Mutating a nanobody against a Bacteroidetes sorting domain

The target is the secretion system C-terminal sorting domain-containing protein from Bacteroidetes bacterium ADurb.Bin141.

Target sequence: MTVYPNPSTGKLNILFAKPIARGTIEIQSILGEKILKQNIYNRSEMVITPENISDGIYFVKVFDGNETLCRKLIIKH

Starting nanobody, numbered sequentially along the chain: QVQLQESGGGLVQAGGSLRLSCAVSGITVSTSVMYWYRQAPGKQRELVAIIMTEEAPFYADSAKGRFTISRDNTKNTVYLQMDNLKPEDTAVYYCNAWARGGDYWGQGTQVTVSS

In silico complex, binder last:
Amino acid sequence: MTVYPNPSTGKLNILFAKPIARGTIEIQSILGEKILKQNIYNRSEMVITPENISDGIYFVKVFDGNETLCRKLIIKH
Amino acid sequence: QVQLQESGGGLVQAGGSLRLSCAVSGITVSTSVMYWYRQAPGKQRELVAIIMTEEAPFYADSAKGRFTISRDNTKNTVYLQMDNLKPEDTAVYYCNAWARGGDYWGQGTQVTVSS
């Protein structure tokens, strides 16, 4: 899974290594706050712009129906 | 059903060491995102460390250089090695897993560091 740009000013492009038929994406702050949670249906990529996201370190987590993918994300406006 | 069981907490003098264990059943630690959090009385819960699936472990600034998160896939267990402990490390330590798109929590283990 590739997340770019990283650092980001808010807009996230997410590329999966292979298409996801049914899955879940979450973005979480380092305090454990869930910034965003969405379902994934039949996609190989997503574009996400979380509302009112503060500068800091976050974790982008994806369950692809089988495996868990997790990458560190830096938000810096 | 998923169970996370923390152990290894206790009372230790400043400068000492503890190793926390989180025994996991119902999910596989090698394919999960695994965390240690802590919460001191009257404070917000804070991240201590995370084992990610695609990157090296991440540590909060308060833990860097002193704490090490690791896992043993054959025992399905996650560890937190805590060295050079300080009184401000006194807290309940929680194991947490993100698996199958959901969160699972242990009951916590108390760590008390005396001066």
């Amino acid at each position: 899974m590739t997340v770019y740009p990283n650092p980001s000013t808010g807009k996230l492009n997410i590329l999966f290594a292979k298409p996801i038929a049914r899955g879940t994406i979450e973005i979480q702050s380092i305090l454990g706050e869930k910034i965003l949670k969405q379902n994934i249906y039949n996609r190989s990529e997503m574009v996400i712009t979380p509302e009112n996201i503060s500068d800091g370190i976050y974790f982008v987590k994806v369950f692809d129906g089988n495996e868990t993918l997790c990458r560190k994300l830096i938000i810096k406006h | 059903q998923v169970q996370l069981q923390e152990s290894g907490g206790g009372l230790v003098q400043a400068g000492g060491s503890l190793r926390l264990s989180c025994a996991v059943s119902g999910i596989t630690v090698s394919t999960s995102v695994m965390y240690w959090y802590r919460q001191a009385p009257g404070k917000q819960r804070e991240l201590v460390a995370i084992i990610m699936t695609e990157e090296a472990p991440f540590y909060a600034d308060s833990a860097k250089g002193r704490f090490t998160i690791s896992r043993d896939n054959t025992k399905n267990t996650v560890y937190l090695q805590m060295d050079n402990l300080k009184p401000e490390d006194t807290a309940v330590y929680y194991c947490n897993a993100w698996a199958r798109g959901g969160d699972y929590w242990g009951q916590g283990t108390q760590v008390t560091v005396s001066s």

Every structure and binding outcome here is a computed prediction, with no experimental measurement behind it.

Q: Where does the nanobody mutation R100->A land relative to the parent sequence, the best design so far?

A: Below it in predicted binding, so the parent stays. Both arginine and alanine at this CDR3 position rest against target F63. The longer arginine may cover the ring better, though the contacts alone do not explain the loss.

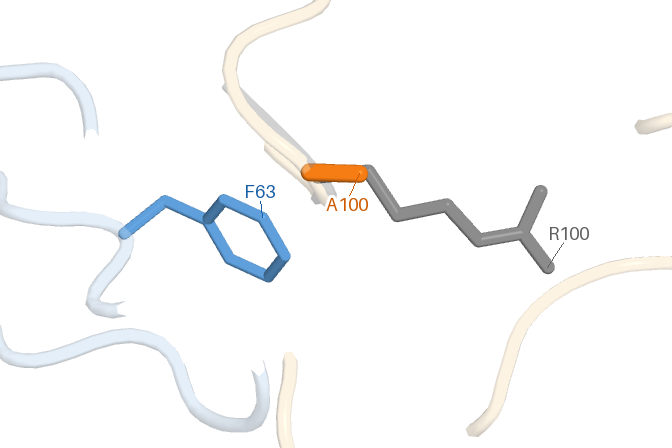
R100->A beside target F63, with the old side chain gray, the new one orange and target residues blue. Only one of the repeated predictions is pictured each time, with dashes for its possible hydrogen bonds; some don't hold up in repeat predictions, and the text doesn't count them.

Q: Does G101->T, also in CDR3, disrupt association with the target?

A: Yes, severely, in the prediction, and it is dropped. The glycine only grazes target T24, E26, K37 and F63, yet with threonine no reliable complex emerges. The loop may need glycine's small size or backbone freedom.

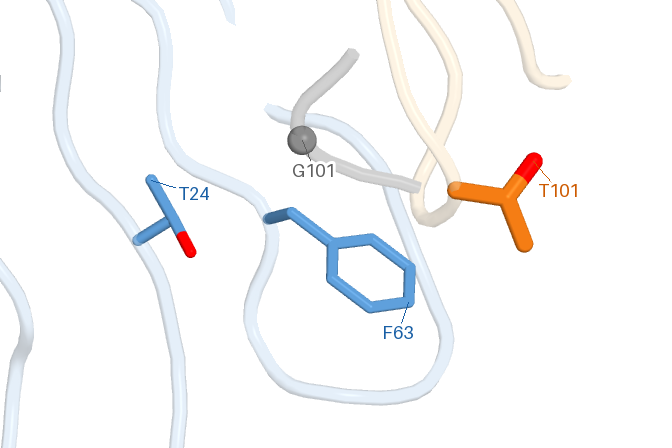
G101->T laid onto the parent's pose, with target T24 and F63.

Q: Would G101->R be a step backward?

A: Yes, predicted binding worsens greatly, and glycine stays. Arginine could in principle pair with nearby target E26, but again the model finds no dependable binding mode. A long, flexible side chain seems to fit no better than a short, branched one.

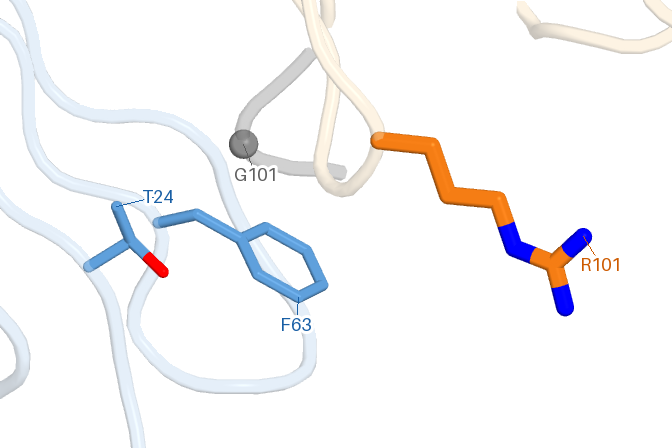
G101->R laid onto the parent's pose, with target T24 and F63.

Q: What is the expected effect of Y35->L in CDR1?

A: It is expected to enhance binding, and it enters the parent sequence. Tyrosine lies against target Q28 and hydrogen-bonds to it and to target K61, while leucine makes no lasting contact. Nearby, binder T31 gains contact with target E67 and binder V33 with target T68, although binder W98 loses its hydrogen bond to target E26. Removing the bulky tyrosine may let CDR1 settle more comfortably.

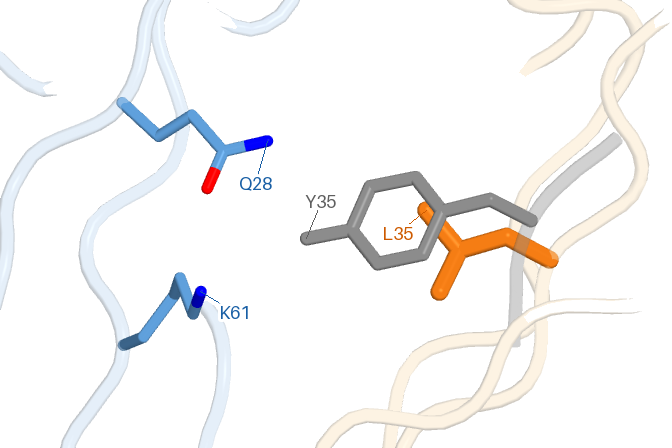
Y35->L with target Q28 and K61.

Q: Where does A99->K land relative to the parent sequence?

A: Below it in the prediction, so alanine stays. Either residue at this CDR3 position only brushes target T68. Lysine adds length and charge without finding a partner, but the contacts show no clear cause for the decline.

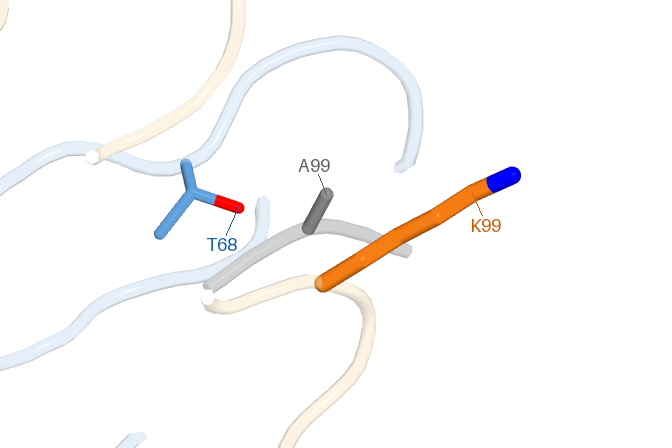
A99->K with target T68.

Q: Does E55->Y in CDR2 disrupt association?

A: Yes, it is predicted to do so badly, and it is discarded. The glutamate lies along target R71, forms a salt bridge with it and hydrogen-bonds to the backbone of target K72. Tyrosine yields no trustworthy pose, which suggests that this basic patch needs the carboxylate.

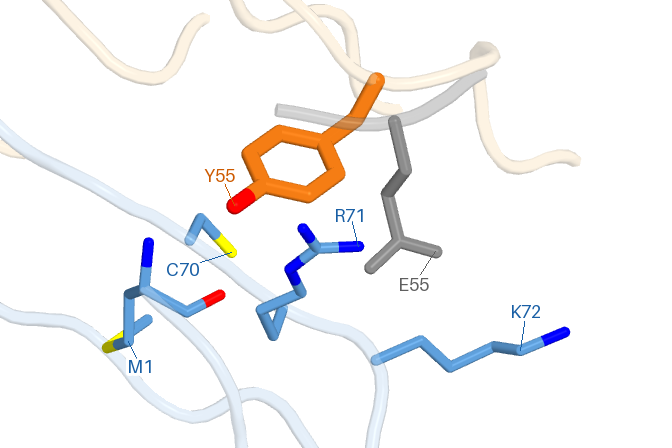
E55->Y laid onto the parent's pose, with target M1, C70, R71 and K72.

Q: Would T31->N in CDR1 be a step backward?

A: No, in predicted binding it is more like standing still, and the parent keeps threonine. Both residues touch target E67 and form a backbone-to-backbone hydrogen bond with target T68. That bond needs no particular side chain, and the new amide adds no contact here.

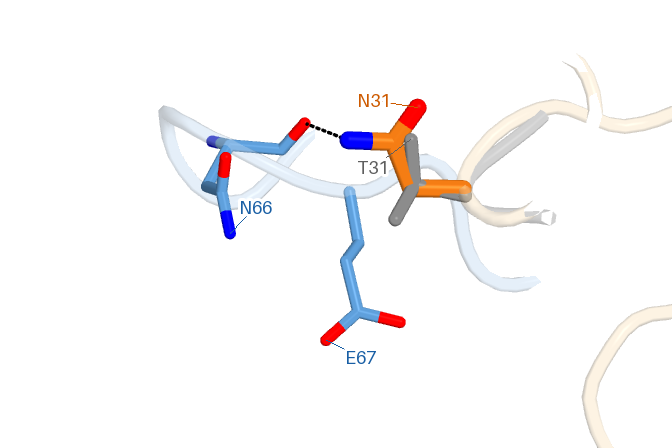
T31->N with target N66 and E67.

Q: What effect on binding is expected from E55->W?

A: A large reduction is expected, so glutamate stays. Tryptophan still leans on target R71, but the salt bridge and the hydrogen bond to the target K72 backbone vanish. Binder T53, E54 and F58 also lose contacts with target C70, M1 and I57, respectively. A new salt bridge from binder D103 to target K61 does not compensate. Aromatic bulk appears a poor substitute for negative charge.

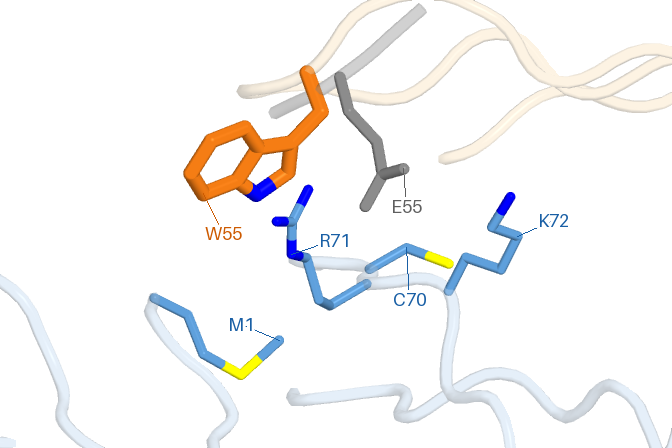
E55->W with target M1, C70, R71 and K72.

Q: How does T53->W in CDR2 compare with the parent sequence?

A: It falls below it in predicted binding and is set aside. Threonine hydrogen-bonds to the backbone of target T68 and C70. Tryptophan keeps the T68 bond and reaches target L69, but gives up the C70 bond. Binder T31 and V33 also lose their hold on target T68, so the large ring probably pushes CDR1 away from this strand.

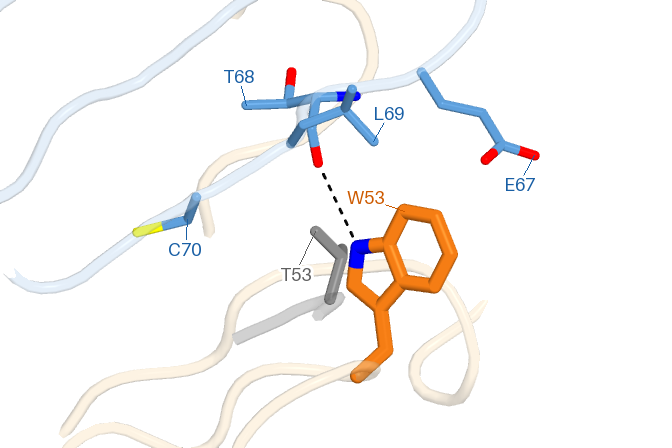
T53->W with target E67, T68, L69 and C70.

Q: Does V33->Y in CDR1 disrupt association?

A: Yes, the predicted disruption is severe, and valine stays. Valine nestles against target T68 and C70, whereas the tyrosine variant cannot be placed with confidence. The space is probably too tight for an aromatic ring.

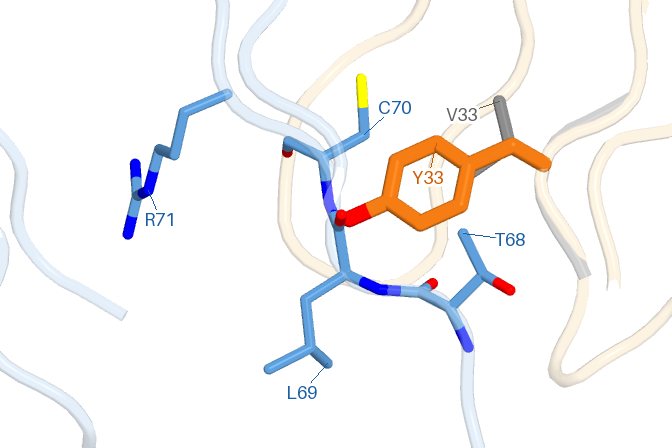
V33->Y laid onto the parent's pose, with target T68, L69, C70 and R71.

Q: Would G101->N set the binder back?

A: Yes, predicted binding worsens, and the parent is unchanged. Glycine's light touches on target T24, K37 and F63 give way to no persistent contact, and binder W98 loses a backbone hydrogen bond to target T68. Three quite different replacements all fare worse, which supports the idea that the loop's shape depends on glycine.

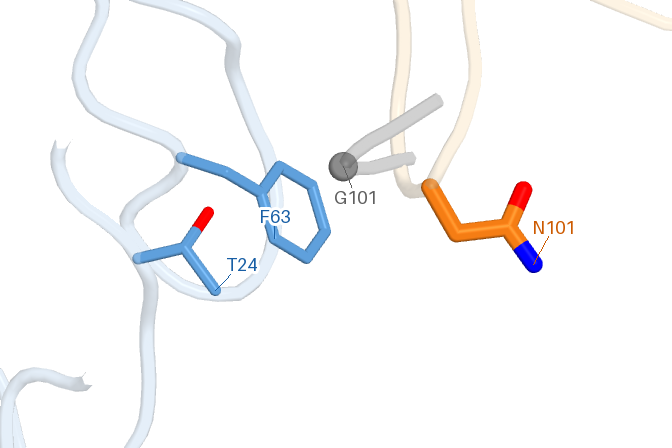
G101->N with target T24 and F63.

Q: In short, what should L35->H do to binding?

A: It is expected to enhance binding, and it is carried forward. Leucine has no stable partner, while histidine hydrogen-bonds to target K61. Binder M52 gains contact with target K72 and binder T53 with target T68, while binder T31 leaves target E67 and binder W98 leaves target F59. Histidine plausibly recovers tyrosine's bond to the lysine with less bulk.

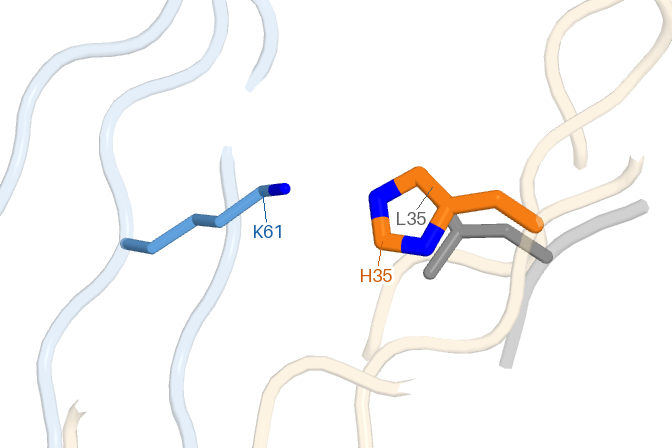
L35->H with target K61.

Q: With H35 in the binder, where does T31->N land relative to the parent sequence?

A: Above it in predicted binding, and it joins the parent. Threonine offers only a backbone hydrogen bond to target T68. Asparagine keeps that and adds hydrogen bonds to the T68 side chain and to the backbone of target N66 and T68. Binder V33 also gains contact with target K61. The same mutation makes no real difference alongside L35, so H35 seems to position CDR1 where the amide can find partners.

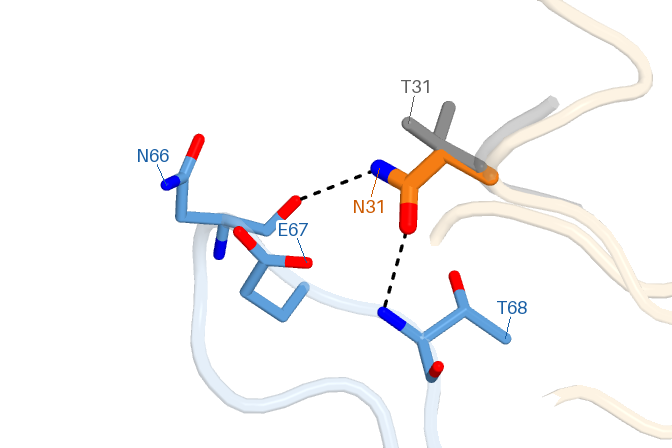
T31->N with target N66, E67 and T68.

Q: Does V33->D disrupt association?

A: Yes, strongly, according to the prediction, and it is rejected. Valine sits against target K61 and C70. Aspartate keeps the C70 contact and forms a salt bridge with K61, but binder N31 loses a hydrogen bond to target T68, and binder M52 loses target R71 and K72. Burying a carboxylate in this snug site probably costs more than the salt bridge repays.

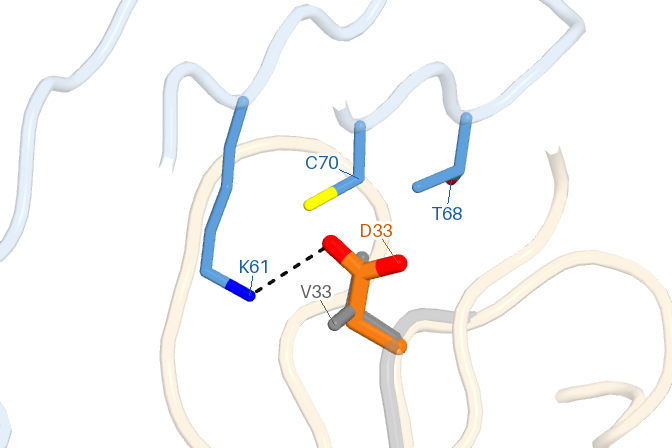
V33->D with target K61, T68 and C70.

Q: Would V33->A be a step backward?

A: No, predicted binding roughly stands still, and valine is retained. Alanine touches target C70 but no longer reaches target K61. Binder N31 loses a hydrogen bond to target T68, while binder E54 gains a backbone-to-backbone bond with target C70. These changes may offset each other.

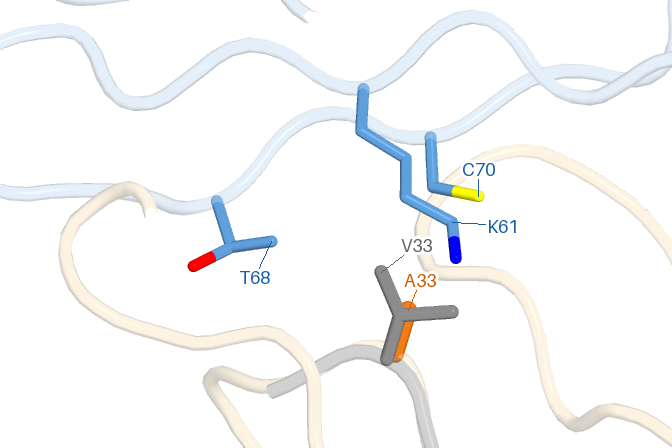
V33->A with target K61, T68 and C70.

Q: What is the expected effect of V33->I?

A: Essentially no effect on binding is expected, so the parent stands. Isoleucine keeps valine's contacts with target K61 and C70 and adds target T68, while binder M52 loses target R71. The site appears to tolerate small to medium aliphatic side chains about equally.

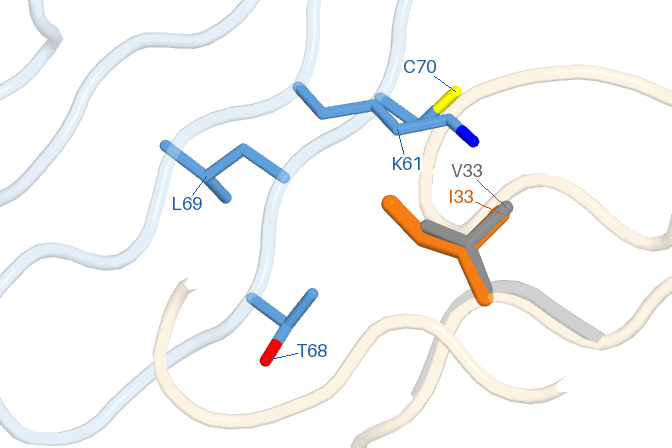
V33->I with target K61, T68, L69 and C70.

The best design overall carries T31->N/Y35->H. Its predicted binding is far better than the starting nanobody's, and its interface is modelled with confidence.

Final sequence: QVQLQESGGGLVQAGGSLRLSCAVSGITVSNSVMHWYRQAPGKQRELVAIIMTEEAPFYADSAKGRFTISRDNTKNTVYLQMDNLKPEDTAVYYCNAWARGGDYWGQGTQVTVSS

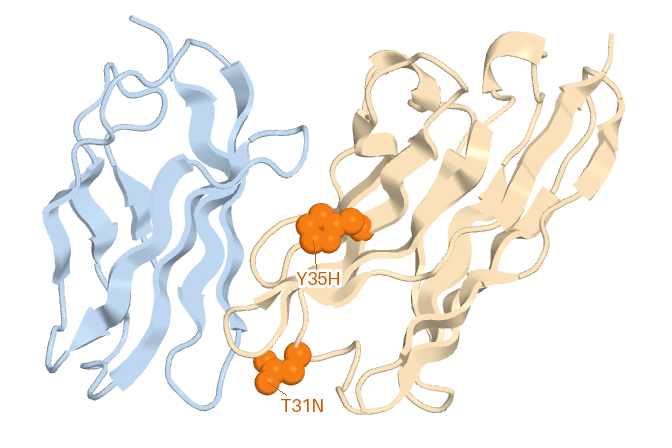
The final complex, with the target pale blue, the binder pale orange and the side chains that differ from the start as orange spheres.

The predictions favor a binder that hydrogen-bonds along the target stretch from N66 to K72. Asparagine at binder position 31 serves target N66 and T68, provided it is suitably placed, as it is alongside H35. Binder T53 bonds to the backbone of target T68 and C70, and binder E55 supplies the negative charge for target R71. Histidine is the preferred residue of those tried at position 35, facing target K61, and position 33 suits alanine, valine or isoleucine against target C70.

Hydrophobic contacts complete the modelled interface, though these positions are not varied here. Binder L47, I50, M52 and F58 surround target F59, and binder W98 lies across target E26, K61, V62, F63 and T68. Elsewhere in the binder's CDR3, the predictions favor keeping A99, R100 against target F63, and G101, whose backbone hydrogen-bonds to target K37 in the final design.

They disfavor large aromatic residues at binder positions 33, 53 and 55, aspartate at 33, lysine at 99, alanine at 100 and every tested replacement for glycine at 101.